The target is a DUF4367 domain-containing protein from Salisediminibacterium beveridgei, or possibly one domain of it. Its site is a set of strands and adjoining loops, where aromatic side chains lie among charged ones.

Target sequence: MGLVLMTMFLFNEDPVERSNDPLEDEDIPFTYSLPEFQDYELMMMRLSKHDDRDEIISSYGTGVDENSMDEFDGFDETDDLMIEGPYSFEKEKVYIVQSNELLGFRGDFDSYEDATQNSNYLQYTLDELDGWYLHEGRHIQLFTEIDETYFLIHYNQPGSERSQEAIEAIVENLMRIVRNGMD

Starting design: MTEEDVKEMKTIMKIIPIFFAFEPKVSEKNLELLKVLYEVADRLREQEDADFAMGLIDYLINEYEYYLSQ

A model of the two together, with the target as the first chain:
Amino acid sequence: MGLVLMTMFLFNEDPVERSNDPLEDEDIPFTYSLPEFQDYELMMMRLSKHDDRDEIISSYGTGVDENSMDEFDGFDETDDLMIEGPYSFEKEKVYIVQSNELLGFRGDFDSYEDATQNSNYLQYTLDELDGWYLHEGRHIQLFTEIDETYFLIHYNQPGSERSQEAIEAIVENLMRIVRNGMD
Amino acid sequence: MTEEDVKEMKTIMKIIPIFFAFEPKVSEKNLELLKVLYEVADRLREQEDADFAMGLIDYLINEYEYYLSQ
Repeated sequence: MGLVLMTMFLFNEDPVERSNDPLEDEDIPFTYSLPEFQDYELMMMRLSKHDDRDEIISSYGTGVDENSMDEFDGFDETDDLMIEGPYSFEKEKVYIVQSNELLGFRGDFDSYEDATQNSNYLQYTLDELDGWYLHEGRHIQLFTEIDETYFLIHYNQPGSERSQEAIEAIVENLMRIVRNGMD
Repeated sequence: MTEEDVKEMKTIMKIIPIFFAFEPKVSEKNLELLKVLYEVADRLREQEDADFAMGLIDYLINEYEYYLSQ
């Protein structure tokens, strides 16, 4: 029952329309994805620019209220350019980083395939698109590269007990959603 | 842990997604805060979405440590 419901939520993939691109006026040095999730709304989108790396960072969740911004005292302000939000929300479900450089690995690696060698990461392949993932409880961490754009996806699945088949279905759907959000 | 301690820790856990939304500047202070938030999530791992929070916090700790080492 839970797998069927989660799969249903992930399989509804609408095409991204370019004319409503919130990043249209920004100088992004890579092809990026504007993923659309059936059951989650955009909570936040921001740009992080470094000397050797540009990142698009976004999160999606439930109970998002576009009319209510979160306030938080006690941290230094971010230097990132806020494109959307951060909006108030009930629960965060997806956190995505996109970049022109490898994410999560700090060696001289040319690819996620090289970076994940001799590690606990498992590989999944969708139509010649490769993904590398870890699963621990509700947390799925997924790396994939599409058109020289590097993705890191953190997903908060409902429940913590899943068969390998169920985890692979989630990974496949995340890869489809991100791929469909490009162009 | 008492029921009151659990309530206090759950309140602290609501800070975690807000931290990621704002993502404060990389600093030793904020790196130490990330480590504290990780420990809070670990103590609550059976009751909430702590697994997701721990995974995301671990990613940010690694990012902060990298940039602080530059």

The starting design was a 70-residue minibinder with three helices, and it met the target mainly through the first and third. Each mutant was compared with its parent, the best design up to that point. All structures and binding outcomes here are computer predictions, not measurements.

## Mutant 1: F52S

The binder's Phe52, on helix 3, lay against the target's Glu92, His139, His154, Tyr155 and Asn156. The F52S mutant's predicted binding fell far short of the parent's. No reliable pose emerged, but serine probably left empty most of the space the ring had filled.

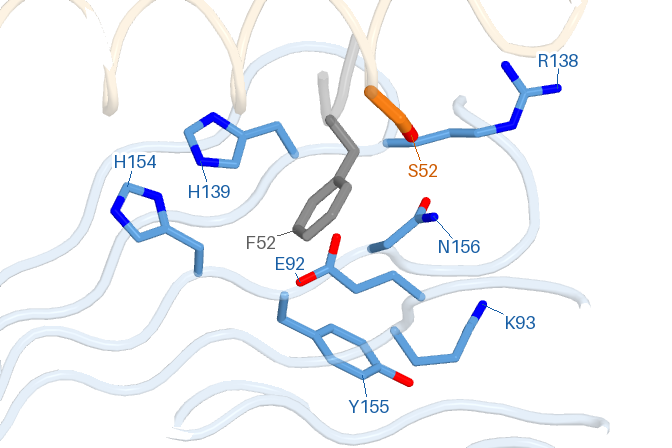
F52S laid onto the parent's pose near Glu92, His139 and His154, with the old side chain gray, the new one orange and target residues blue. Dashes in these pictures mark polar contacts in a single prediction; the text counts only contacts that most of the models share.

## Mutant 2: E48R and D51I

Glu48, in the binder's loop before helix 3, made a backbone hydrogen bond to the target's Arg138. Nearby, the binder's Asp51 touched the target's Gly137 and hydrogen-bonded to the Arg138 backbone. With E48R and D51I, the predicted association was strongly disfavored relative to the parent.

The binder could not be placed with confidence. Removing two acids beside an arginine and adding a positive charge plausibly spoiled the electrostatics, though the two swaps could not be separated.

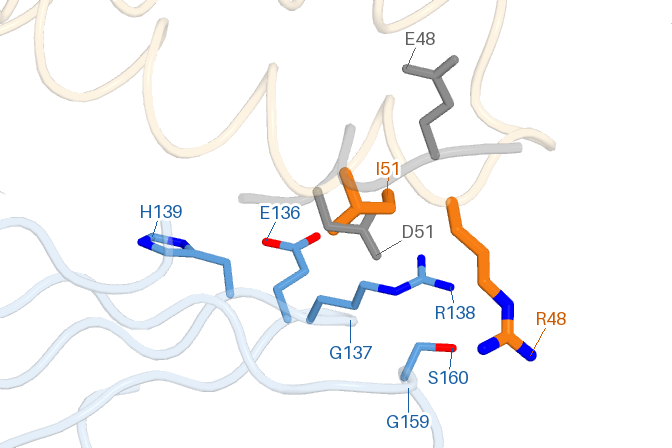
E48R and D51I laid onto the parent's pose near the target's Gly137 and Arg138.

## Mutant 3: S27K and F52D

The binder's loop residue Ser27 only grazed the target's Asp76, while Phe52 sat in its pocket by the target's His139 and His154. Under S27K and F52D, the predicted interface became much weaker.

The pose was again uncertain. Aspartate would have brought a charge close to the target's Glu92 without replacing the ring's bulk, which fitted the serine result, but Lys27 may also have contributed.

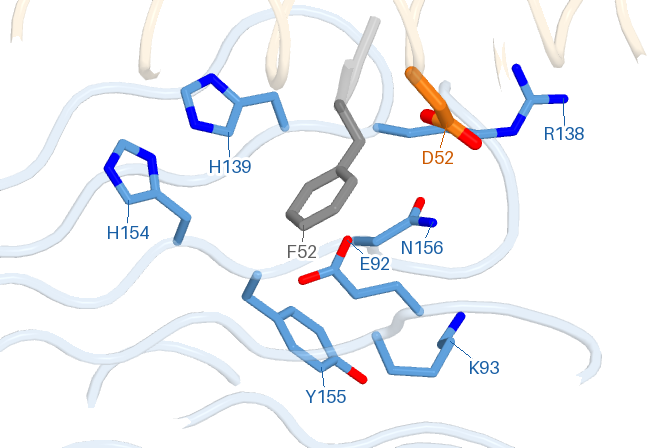
F52D laid onto the parent's pose among the target's Glu92, His139 and His154.

## Mutant 4: K25H and E48Q

Lys25, in the binder's first loop, rested on the target's Asp76 and formed a salt bridge with Asp79. K25H was paired with E48Q, at the binder position bonded to the target's Arg138. This mutant was predicted to underperform the parent by a wide margin.

There was no trustworthy pose to inspect. Both swaps largely removed a charge near an oppositely charged part of the target, so either could have been responsible.

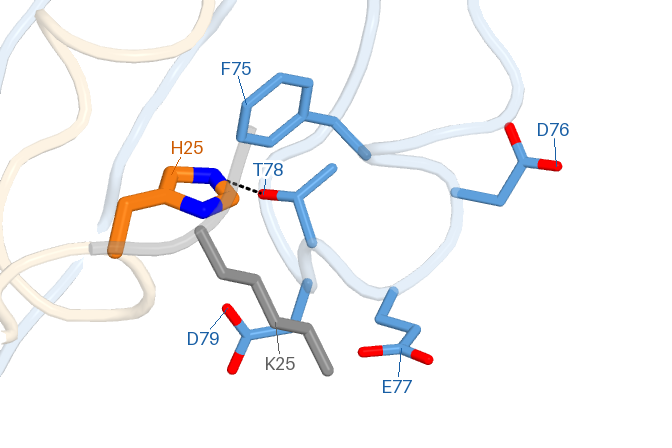
K25H beside the target's Asp76 and Asp79.

## Mutant 5: A21F

The binder's Ala21, on helix 1, sat against the target's Pro86. For the binder carrying A21F, the computed association was less favorable than the parent's.

The new ring lay on the target's Met44 and Arg46, with a backbone hydrogen bond to Arg46, and the binder's Lys14 reached the target's Phe89. These gains did not explain the decline. Perhaps the ring was too bulky for the helix to seat comfortably.

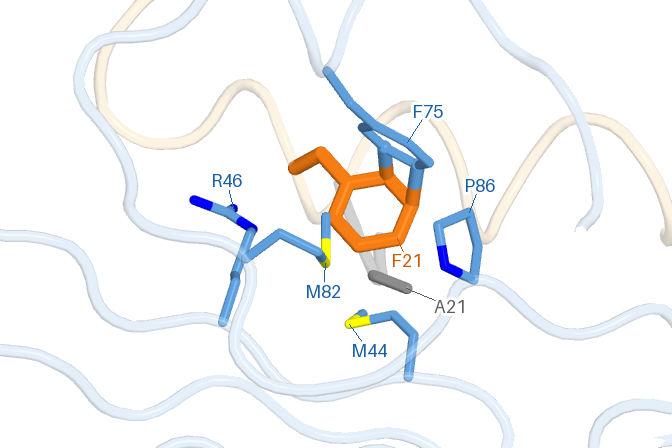
A21F near the target's Met44, Arg46 and Pro86, with the old binder laid onto the new pose.

## Mutant 6: E48F

Here the binder's Glu48, with its backbone bond to the target's Arg138, was changed alone. Under E48F, the interface was predicted to weaken sharply.

No dependable pose was found. A backbone bond need not depend on the side chain, so I suspect that the glutamate's charge, or its effect on the loop's shape, mattered.

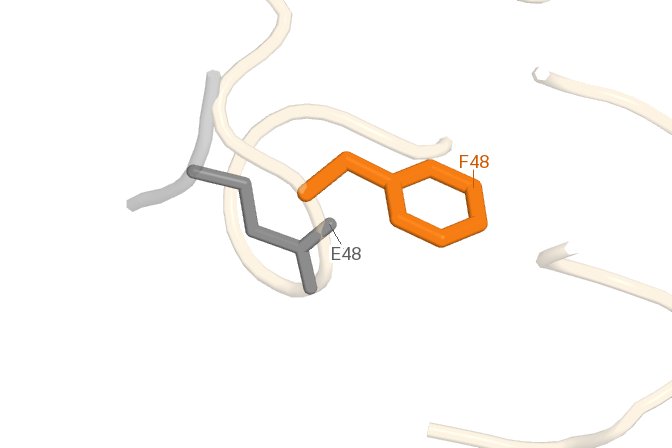
E48F, with no target residue close enough to be drawn.

## Mutant 7: I15K

Ile15, on the binder's helix 1, made a hydrophobic contact with the target's Phe75. The I15K mutant's predicted binding underperformed the parent's.

Lysine merely brushed the target's Asp73, although the binder's Ile18 picked up the target's Phe89. The likely cost was trading nonpolar packing on an aromatic ring for a charge that found no firm partner.

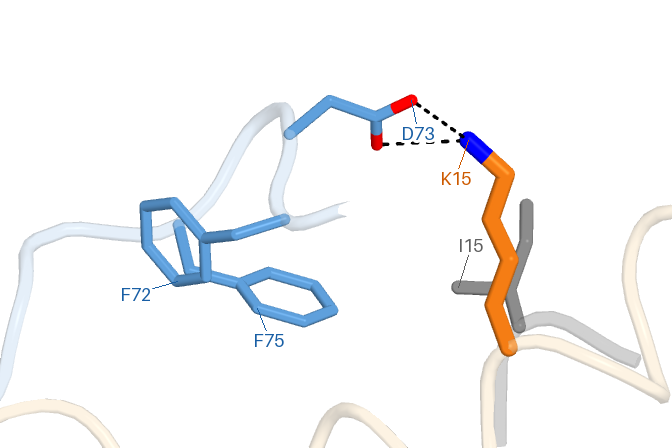
I15K near the target's Phe72, Asp73 and Phe75.

## Mutant 8: F52M

This swap put a large, flexible, nonpolar side chain in place of the binder's Phe52, which had touched the target's Glu92, His139 and His154 through Asn156. With F52M, the modelled association was heavily disfavored relative to the parent.

Methionine kept most of those neighbors and added Lys93, Val94 and Tyr95, but lost His139. Taken with serine and aspartate, this suggested that the pocket preferred a flat, rigid ring and that hydrophobicity alone was not enough.

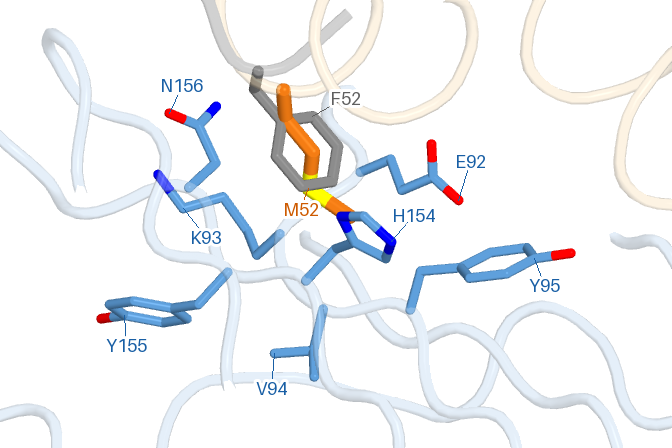
F52M among the target's Glu92, Tyr95, His154 and Asn156.

## Mutant 9: E23D

Glu23, just past the binder's helix 1, packed against the target's Arg46 and formed a salt bridge with it, but also lay close to the target's Asp80. Under E23D, the predicted interface became stronger, and this mutant became the parent.

Asp23 made only glancing contact with the target's Arg46 and Thr78, while the binder's Ala21 gained the target's Met82. The shorter acid may have eased crowding or repulsion near Asp80 enough to outweigh the lost salt bridge.

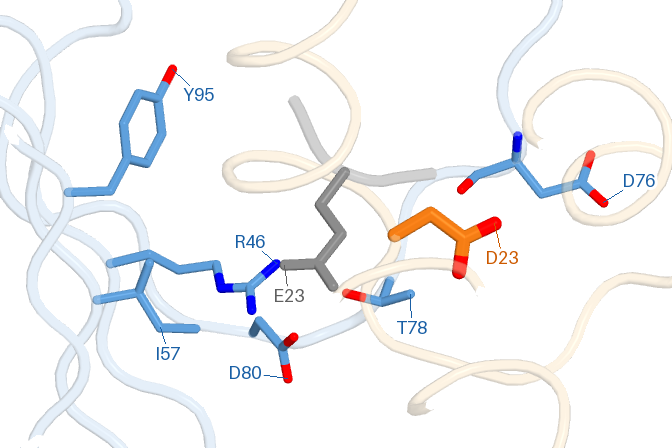
E23D near the target's Arg46, Thr78 and Asp80.

## Mutant 10: D58K

The binder's Asp58, on helix 3, had no lasting contact with the target. The D58K mutant was predicted to bind less well than its E23D parent.

Lysine found no partner either, but contacts shifted elsewhere. The binder's Ala21 gained the target's Met44 and a backbone bond to Arg46, and the binder's Glu63 paired with the target's Arg106. Meanwhile, the binder's Asp51 lost its bond to the target's Arg138, and the binder's Tyr59 left the target's Val97. Reversing the charge may have unsettled helix 3 indirectly.

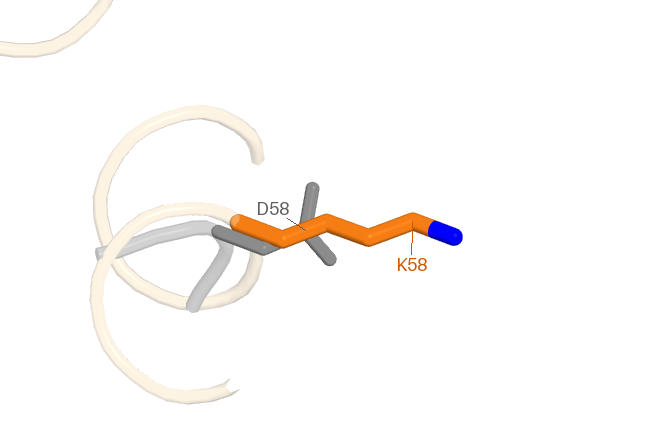
D58K, with no target residue near enough to be shown.

## Mutant 11: E48Y

In the current parent, the binder's Glu48 formed a salt bridge with the target's Lys91 and lay against Arg138. For the binder carrying E48Y, the predicted association was far less favorable.

The pose could not be trusted. Arginine, glutamine, phenylalanine and tyrosine had all lacked the negative charge, so an acid between these two basic residues seemed to be what counted, although only the aromatics were tested alone.

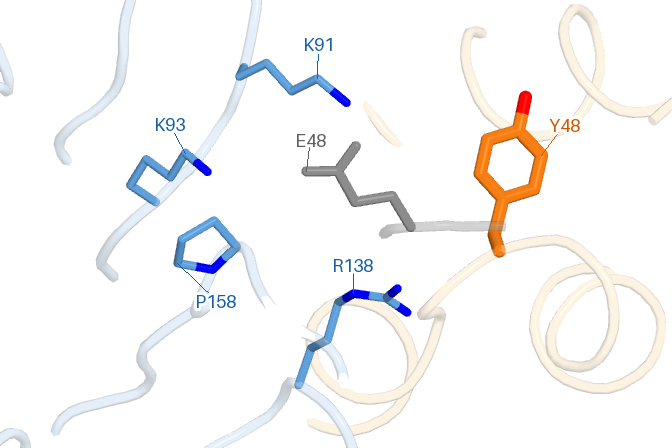
E48Y laid onto the parent's pose near the target's Lys91 and Arg138.

## Mutant 12: S27D and Y67R

The binder's Ser27 now had no stable target contact, while Tyr67, near the end of helix 3, rested on the target's His50. Under S27D and Y67R, the computed interface became much weaker.

Asp27 stayed clear of the target, Arg67 scarcely reached His50, and the binder's Ala21 gained the target's Met44. Lost aromatic packing may have hurt, as may an extra acid near an acidic target loop, but neither swap was isolated.

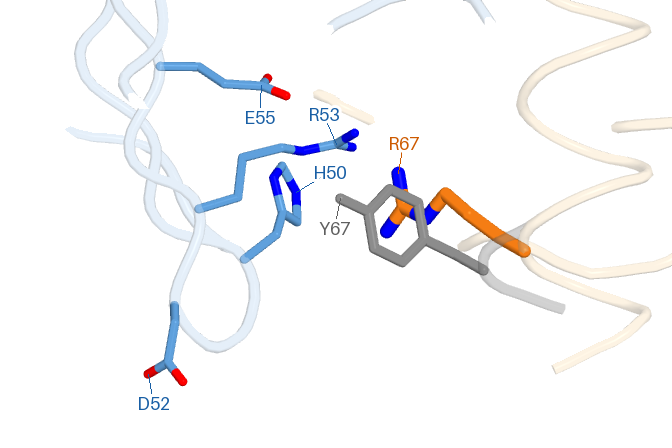
Y67R near the target's His50 and Arg53.

## Mutant 13: P17F and V40T

Pro17, within the binder's helix 1, touched the target's Phe89 and Glu92, whereas Val40, on helix 2, made no persistent contact. The P17F and V40T mutant outperformed the parent in predicted binding, and both swaps were carried forward.

Phe17 nestled among the target's Met43, Met44, Phe72, Pro86 and Phe89, while Thr40 remained off the interface. The binder's Lys14 gained a salt bridge to the target's Glu71. The binder's Ala21 traded the target's Met82 and Pro86 for Met44 and a backbone bond to Arg46, and the binder's Phe19 came off the target's Phe75.

Filling this hydrophobic patch, and removing a proline from a helix, would plausibly help. Still, the swaps came together, so the gain belonged to the pair.

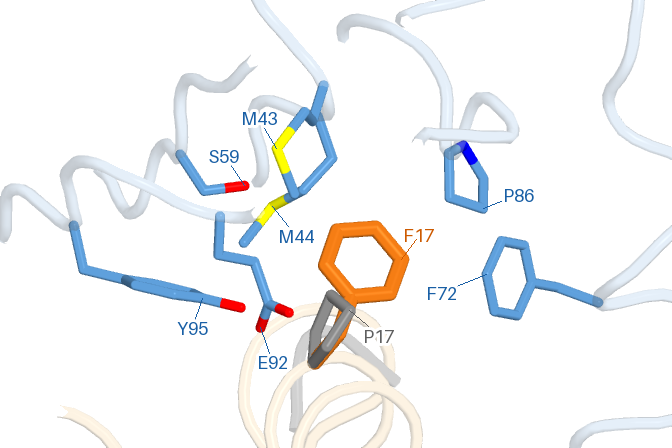
P17F among the target's Met43, Met44, Phe72 and Pro86.

## Mutant 14: R45H

Arg45, in the loop after the binder's helix 2, had no regular partner on the target. With R45H, the predicted association was on par with the parent's, and the swap was not kept. Histidine also stayed out of contact, so the position probably contributed little.

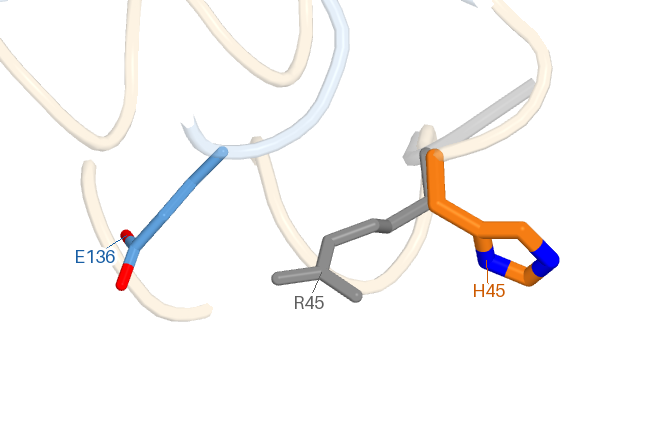
R45H near the target's Glu136.

## Mutant 15: F19H

The binder's Phe19, on helix 1, by now only skimmed the target's Arg46. Under F19H, the predicted interface became neither stronger nor weaker, and the parent was retained. Histidine made the same marginal contact, suggesting that a more polar ring was tolerated at this edge.

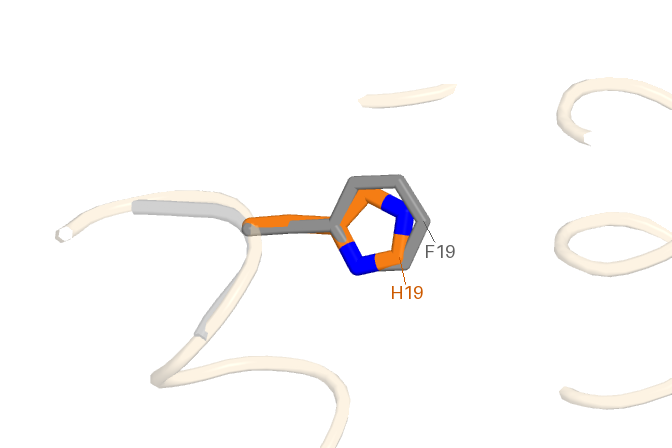
F19H, with no target residue within drawing range.

## What the predictions favor

The best design was mutant 13, carrying P17F, E23D and V40T. Its predicted binding was far better than the starting design's, and its interface was modelled with confidence.

Final design: MTEEDVKEMKTIMKIIFIFFAFDPKVSEKNLELLKVLYETADRLREQEDADFAMGLIDYLINEYEYYLSQ

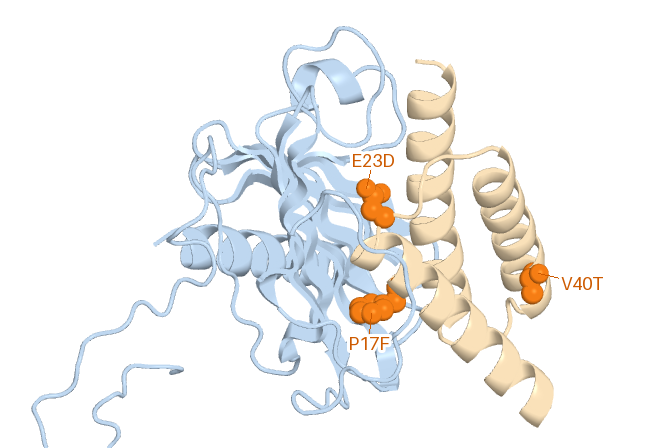
The final complex, with the target pale blue, the binder pale orange and the side chains changed from the start as orange spheres.

The predictions favor two hydrophobic anchors. On helix 3, the binder's Phe52 fills the pocket by the target's His139 and His154, supported by the binder's Leu56 and Tyr59. On helix 1, Phe17, Ile18 and Phe22 together cover the target's patch around Met44, Phe72, Phe75 and Pro86, with nonpolar Ile15 and small Ala21 preferred over the alternatives tried.

Around these anchors, they favor matched charges: the binder's Glu48, Asp49 and Asp51 by the target's Lys91 and Arg138, and its Glu63 by the target's Arg106. The binder's Lys10 and Lys14 pair with the target's Glu90 and Glu71, and the shorter acid is preferred at binder position 23.

On the binder, the predictions argue against losing the ring at 52 or the acid at 48, placing lysine at 15 or 58, or adding a bulky ring at 21. Positions 19 and 45 appear more forgiving, at least of histidine.